The target was NAD(P)H-quinone oxidoreductase subunit I, chloroplastic, or possibly one domain of it.

Target sequence: MRKETLAAGGASALGKTRRGFCMSKYSIGINKKWCKSCGICIDFCPKNVLGFDEDGKVTLVNEEDCIGCEMCERRCPDYAIKVEGKAK

Starting antibody Fv, with heavy (HC) and light (LC) chains each numbered sequentially: VH: QVQLQQSGPRLVRPSQTLSLTCAISGDSINNGYAYWSWIRQSPSRGLEWLGRTSVVYSVVNDYAVSVKSRITVNPDTSRNQFTLQLNSVTPEDTALYYCARLYLIIEQHAIVFDYWGQGTLVTVSS VL: QSALTQPASVSGSPGQSITISCTGTSSIPFIIVRVSWYQQHPDKAPKVLLYEVSIRASGVSSRFSGSKSGNTASLTISGLQAEDQADYHCSSRLAPKTWVFGGGTKLTVL

Predicted structure:
């Protein structure tokens, strides 16, 4: 018998049940070489899926929260970010 | 031309709620490239960003960590204005309050506070 | 203290060039990547001068320029004029969707 709150995990494991099962139906591709670090995609994301890495490039923070709205893809003038998934 | 006109009381007692209004002319609160923001200024802390609201996709608010537990920014699309509410104020909240438009210039990869209200000095005192 | 550090004051004589620095805290690596600058005359609201480090806002004189090196952004005012006497503030993102301002620099024109 095993519980999702096993002590072997960190604080994130303690705060979640059935963690390790992917709930997101979408994945997000990022081409950091094309990213201009403007943050426009971050501003338009309603679920806070995106953030900055240490170089100021866009990176995933909470991919599991993506709802597939494609606002980030549509607003990126450099085509550095793509939303993929079964919502199509 | 975009103008932001502020209104609200200048004196608020400790523990009460500070409420300010920013009326927008020359633009719409529904502008898809704009976020509507509150910033305050005091001698001890300088300019301090408090929060913003947007209504493009849905009402989305982002707040500074320092005030997150006490602040609400509300859009009013029918009156083309937005409000600041800051609860449980103390004398440390005495400041000159500004509203400002945070504008996205997509083709230049930029975001900037390009229009500011006239400022409202709010004193928190007994 | 703010995550963006500016000198409290700088001074210069008419015709000289001066530089105002804005140094980002090392604990937030992206903080200095995209910096904006605002000019504020006494009793007036701030007015945007530069954004994205070096792009001048509409109507801003070419005497104002911006640059970045390492963890420091700089505003340079060449050909200093009396009307340049004001407070100058840098600004950037503190977190993905939040902003911060530097403490401000009072420029005195001698």

Nothing here was measured; every structure and outcome is a computed prediction.

## Design 1: LC P29R

LC P29R, in CDR-L1, ranked about level with the starting design, which remained the reference, the best design so far and the parent of the next. The proline had rested against target E54, whereas arginine only grazed it. Although their charges are opposite, no salt bridge appeared.

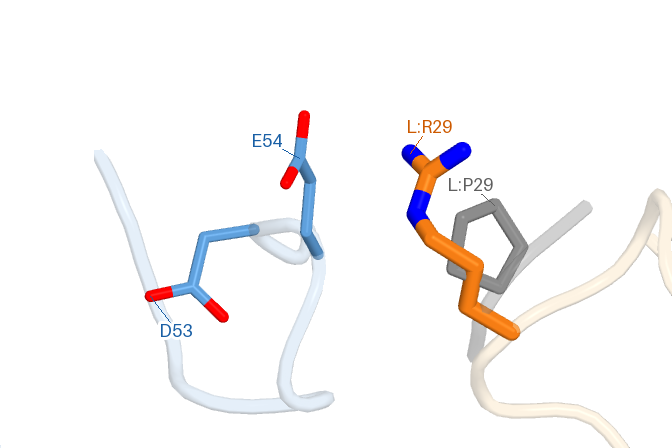
LC P29R near target D53 and E54, with the old side chain in gray, the new one in orange and target residues in blue. Here and below, any dashes link polar atoms that lie close in one sampled model; the text follows the consensus of the predictions, so the two can differ.

## Design 2: LC K97V

LC K97V, in CDR-L3, ranked far lower than the reference. Lysine had lain against target I42 and D43 while hydrogen bonding to target N48 and the C45 backbone. The variant could not be placed reliably on the target, so its contacts are unknown, but valine has neither the reach nor the amino group to make those bonds.

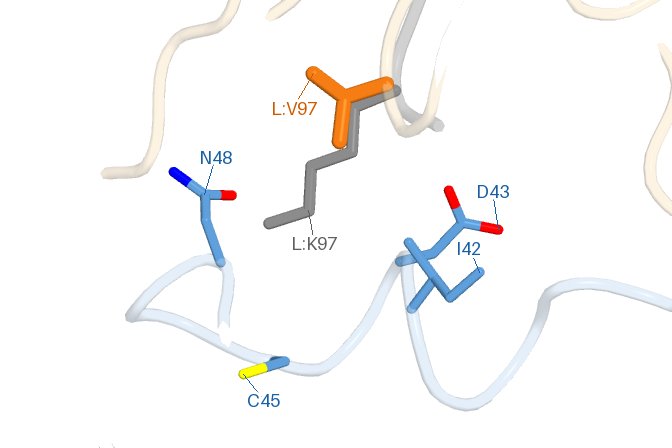
LC K97V overlaid on the reference pose, beside target I42, D43, C45 and N48.

## Design 3: LC K97Y

With LC K97Y, the design also ranked far lower, and its pose was uncertain. Tyrosine is long and can donate a hydrogen bond, but its ring is rigid and uncharged. Lysine's flexible chain and charged tip probably suited the oxygens around target C45 and N48 better.

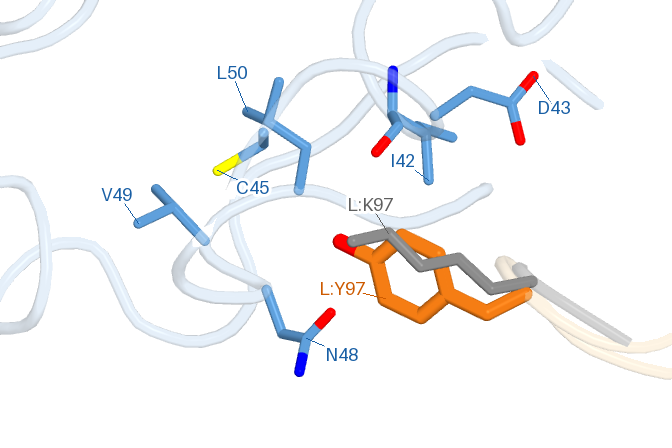
LC K97Y overlaid on the reference pose, among target I42, D43, C45 and N48.

## Design 4: LC R93K

The CDR-L3 substitution LC R93K ranked far lower. Arginine had formed a salt bridge with target D43, hydrogen bonded to the target C38 backbone and touched target G39 and F52. Lysine kept the charge but gave no dependable pose. This suggests a need for arginine's broad guanidinium group, which can engage several partners at once.

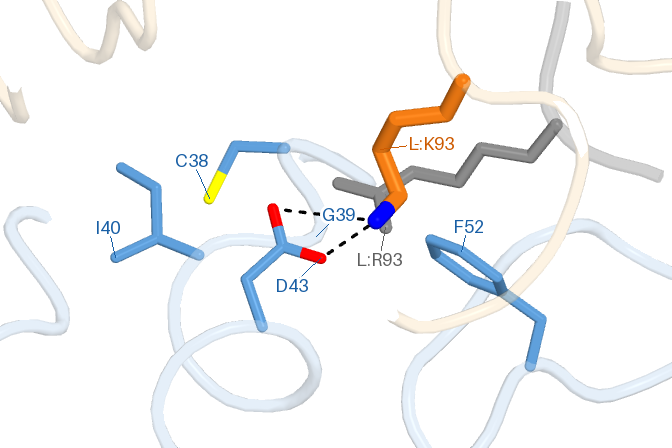
LC R93K with target C38, G39, D43 and F52.

## Design 5: HC N30T

HC N30T left the ranking essentially unchanged and was not kept. Neither asparagine nor threonine made a lasting contact with the target from this CDR-H1 position, so there was apparently little to gain or lose.

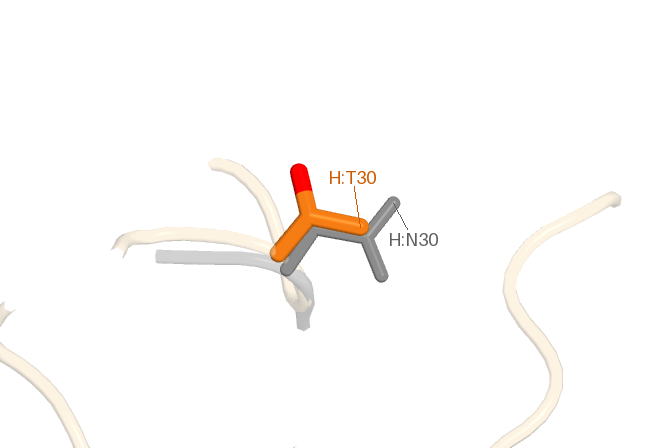
HC N30T, with no target residue close enough to be drawn.

## Design 6: LC R93E + LC P96L

Together, LC R93E + LC P96L ranked far lower, with no trustworthy pose. Glutamate put a negative charge where arginine had paired with target D43, making repulsion plausible. Leucine replaced a proline that had sat against target G51 and F52 and may have stiffened CDR-L3. Design 4 makes the loss of arginine a likely cause, but the proline's share is unknown.

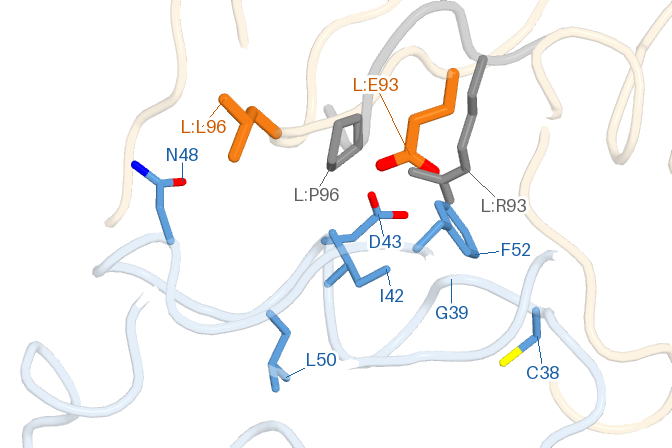
LC R93E + LC P96L near target C38, G39, I42, D43 and F52.

## Design 7: HC Y35L

HC Y35L, in CDR-H1, ranked higher and became the reference. Tyrosine had touched target D43 and hydrogen bonded to its backbone; leucine instead met the ring of target F44, a natural partner for a nonpolar side chain.

Nearby, HC V56 reached target F44, HC R52 settled against target D43, and the HC G32 backbone bonded to target R75. Meanwhile HC I106 lost target I40 and P77, and HC H109 lost target K36. A side chain smaller than tyrosine may have let CDR-H1 and CDR-H2 fit more closely.

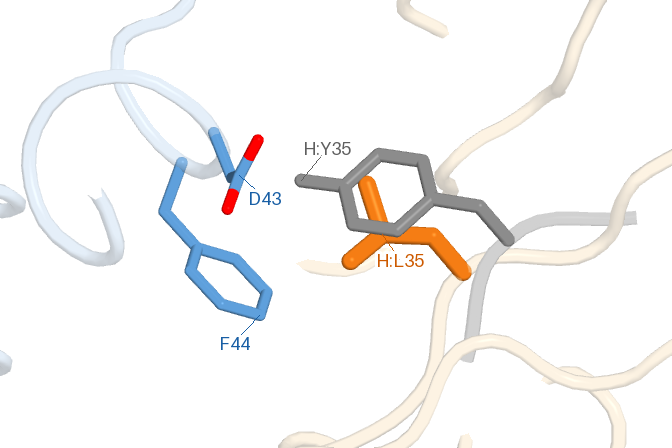
HC Y35L beside target D43 and F44.

## Design 8: HC S54N

Adding HC S54N in CDR-H2 gave a design that ranked higher again, and it was carried forward with HC Y35L. Serine had made no consistent contact, while the longer asparagine hydrogen bonded to the backbone of target D43. HC L35 also gained contact with that residue. The amide's extra reach probably helped secure this target helix.

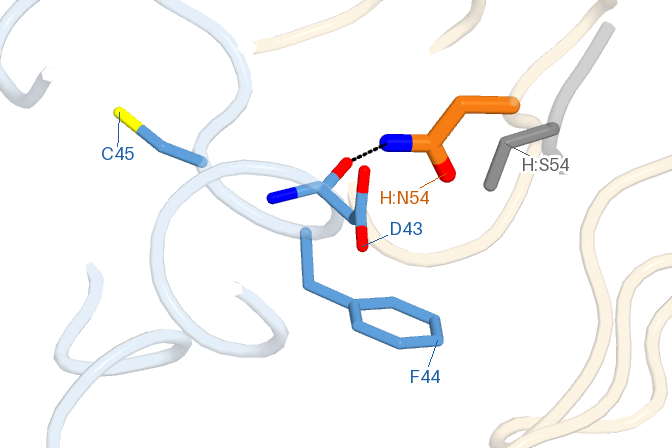
HC S54N beside target D43, F44 and C45.

## Design 9: HC L104I + LC P96D

The pair HC L104I + LC P96D ranked far lower than the new reference and yielded no reliable pose. The CDR-H3 leucine had covered target I40 and F44, and isoleucine, which branches nearer the backbone, may have fitted differently. Aspartate introduced a charge where proline had met target G51 and the nonpolar F52. Either substitution, or both, could have been responsible.

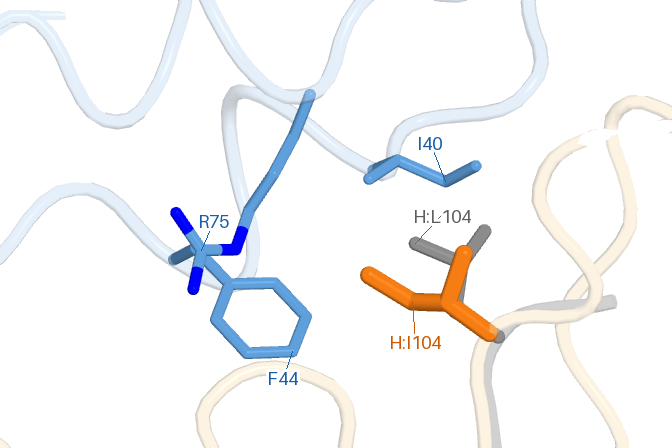
HC L104I with target I40, F44 and R75.

## Design 10: LC K97Y

On the updated reference, LC K97Y once more ranked far lower, leaving the pose unresolved. Here lysine had touched target I42 and hydrogen bonded to target N48 and the backbones of C45 and K47. The two retained HC substitutions evidently could not compensate for replacing it with tyrosine.

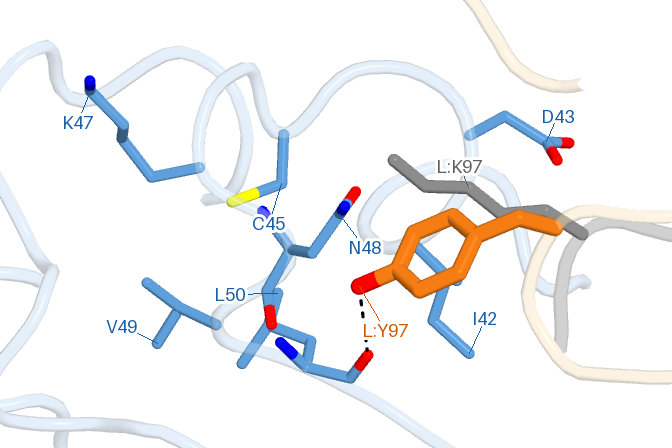
LC K97Y among target I42, C45, K47 and N48.

## Design 11: HC L35W + LC R93F

HC L35W + LC R93F ranked far lower. Tryptophan kept contact with target F44 and hydrogen bonded to target D43. Phenylalanine still touched target F52, but gave up arginine's salt bridge to target D43 and its bonds to the target C38 and G39 backbones.

CDR-H3 gained contacts with target R75 and P77, while CDR-H2 lost packing against target D43, F44 and P46. Losing arginine's polar network is a likely explanation, though tryptophan's bulk may have contributed.

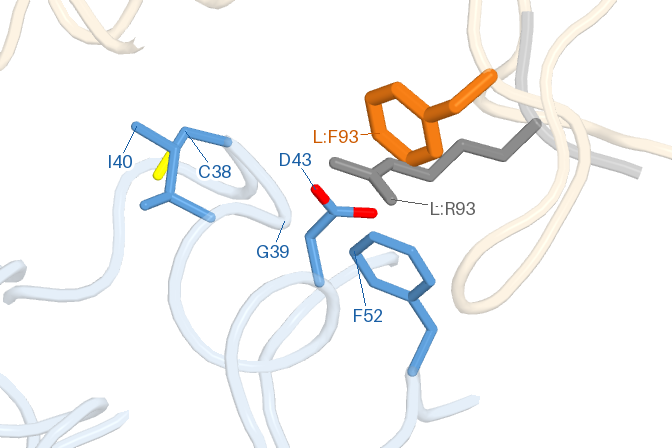
LC R93F with target C38, G39, D43 and F52.

## Design 12: HC N54I + LC K97V

Combining HC N54I + LC K97V produced a design that ranked lower, in a shifted pose. Both positions traded hydrogen bonds for packing: isoleucine met target F44, and valine met target R2 and I42. Among other changes, LC P96 gained target I42, while HC R52 and HC H109 lost hydrogen bonds to the target D43 backbone and target D78, respectively.

The new packing apparently did not repay the lost bonds. The drop was milder than in design 2, but the references differed, so isoleucine cannot be credited with softening it.

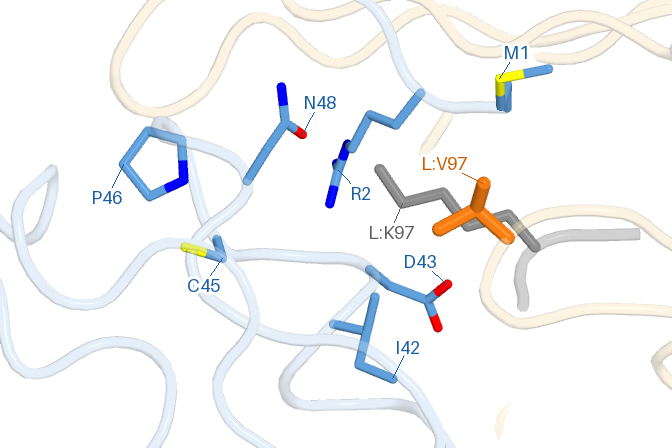
LC K97V near target R2, I42, C45 and N48.

## Design 13: HC S58E + HC L104A

HC S58E + HC L104A ranked far higher, and both joined the reference. In CDR-H2, serine had only brushed target P46; glutamate lay against it and formed a salt bridge with target K47. In CDR-H3, alanine preserved leucine's contacts with target I40 and F44 using less bulk.

HC Y33 also gained packing against target R75, and HC I106 and HC H109 recovered target I40 and K36, respectively. The new charge pair and a less crowded CDR-H3 are both plausible causes, but neither substitution was tested alone.

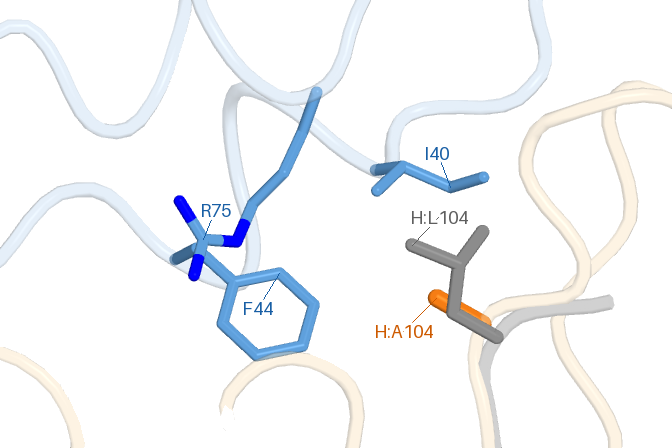
HC L104A with target I40, F44 and R75.

## Design 14: HC I111F

HC I111F, in CDR-H3, ranked on a par with the new reference and was not retained. Isoleucine had touched target D43, and phenylalanine extended to target I40 and F44 as well. LC K97 gained target D43, but HC L35 lost it, and CDR-L1 lost packing against target S37 and E54. The gains and losses may have cancelled.

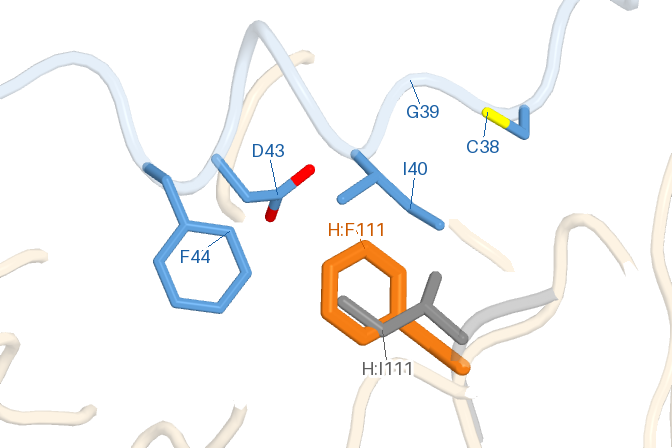
HC I111F beside target I40, D43 and F44.

## Design 15: HC H109R

The ranking held steady with HC H109R, so the reference stood. In CDR-H3, histidine had contacted target K36, C38 and D78, hydrogen bonding to the last. Arginine touched target K36 and P77 and made a salt bridge with target D78. Either way of engaging that aspartate seemed adequate.

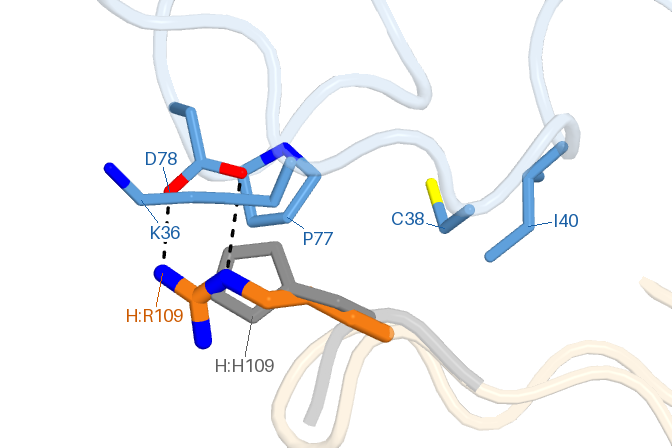
HC H109R among target K36, C38, P77 and D78.

## Design 16: LC F30A

LC F30A ranked about the same and was not carried forward. The CDR-L1 phenylalanine had leaned on target F52, whereas alanine touched target D55. The aromatic contact appeared dispensable, perhaps because LC R93 and LC P96 also covered target F52.

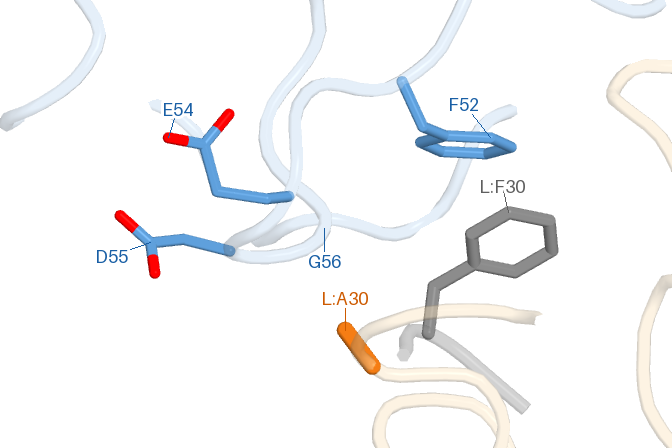
LC F30A near target F52, E54, D55 and G56.

## Design 17: HC L35H + HC Y57L

HC L35H + HC Y57L ranked alongside the reference without replacing it. Histidine kept leucine's contacts with target D43 and F44 and added a hydrogen bond to the target D43 backbone. In CDR-H2, tyrosine had spanned target P46, I67, C69 and M71, of which leucine reached only C69.

Among the surrounding changes, HC V56 picked up target M71, while HC R52 and LC K97 lost bonds to the backbones of target D43 and K47. Both substitutions may have been tolerated, or one may have offset the other.

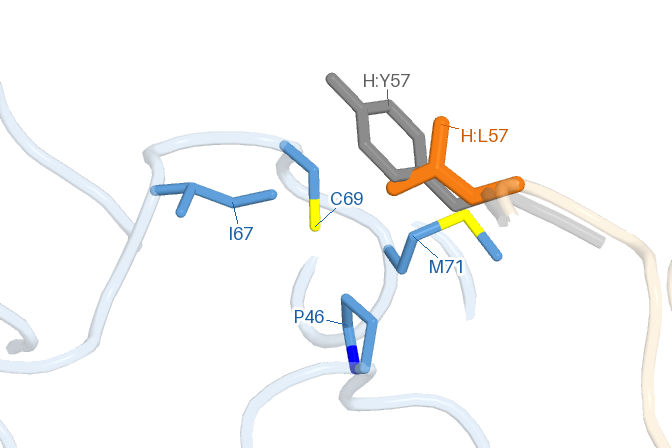
HC Y57L with target P46, I67, C69 and M71.

## The final design and what the predictions favor

Design 13 was the best overall. It carried HC Y35L + HC S54N + HC S58E + HC L104A, ranked far higher than the start and had a confidently predicted interface.

Final sequence: VH: QVQLQQSGPRLVRPSQTLSLTCAISGDSINNGYALWSWIRQSPSRGLEWLGRTNVVYEVVNDYAVSVKSRITVNPDTSRNQFTLQLNSVTPEDTALYYCARLYAIIEQHAIVFDYWGQGTLVTVSS VL: QSALTQPASVSGSPGQSITISCTGTSSIPFIIVRVSWYQQHPDKAPKVLLYEVSIRASGVSSRFSGSKSGNTASLTISGLQAEDQADYHCSSRLAPKTWVFGGGTKLTVL

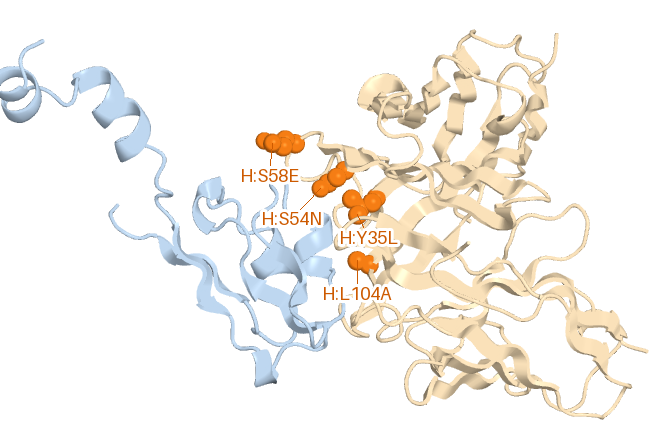
The whole final complex, with the target in pale blue, the binder in pale orange and side chains that differ from the start as orange spheres.

The predictions favor a binder that surrounds target I40, I42, D43 and F44 and bonds to the flanking loops. CDR-L3 supplies the clearest anchors: arginine at LC 93, for target D43 and the C38 and G39 backbones, and lysine at LC 97, for target N48 and the C45 and K47 backbones. Every design that replaced either ranked lower, even when the charge was preserved. LC P96 is prudent to keep, although it was never changed alone.

On the HC, the predictions favor a medium-sized side chain such as leucine at 35, against target F44, and asparagine at 54, although its bond to the target D43 backbone was not among the final design's contacts. They also favor glutamate at HC 58, facing target K47, combined with alanine at HC 104, over target I40 and F44. LC 29, LC 30, HC 30, HC 109 and HC 111 each tolerated the one alternative tried. The main thing to avoid is exchanging the CDR-L3 anchors for nonpolar, aromatic or acidic side chains.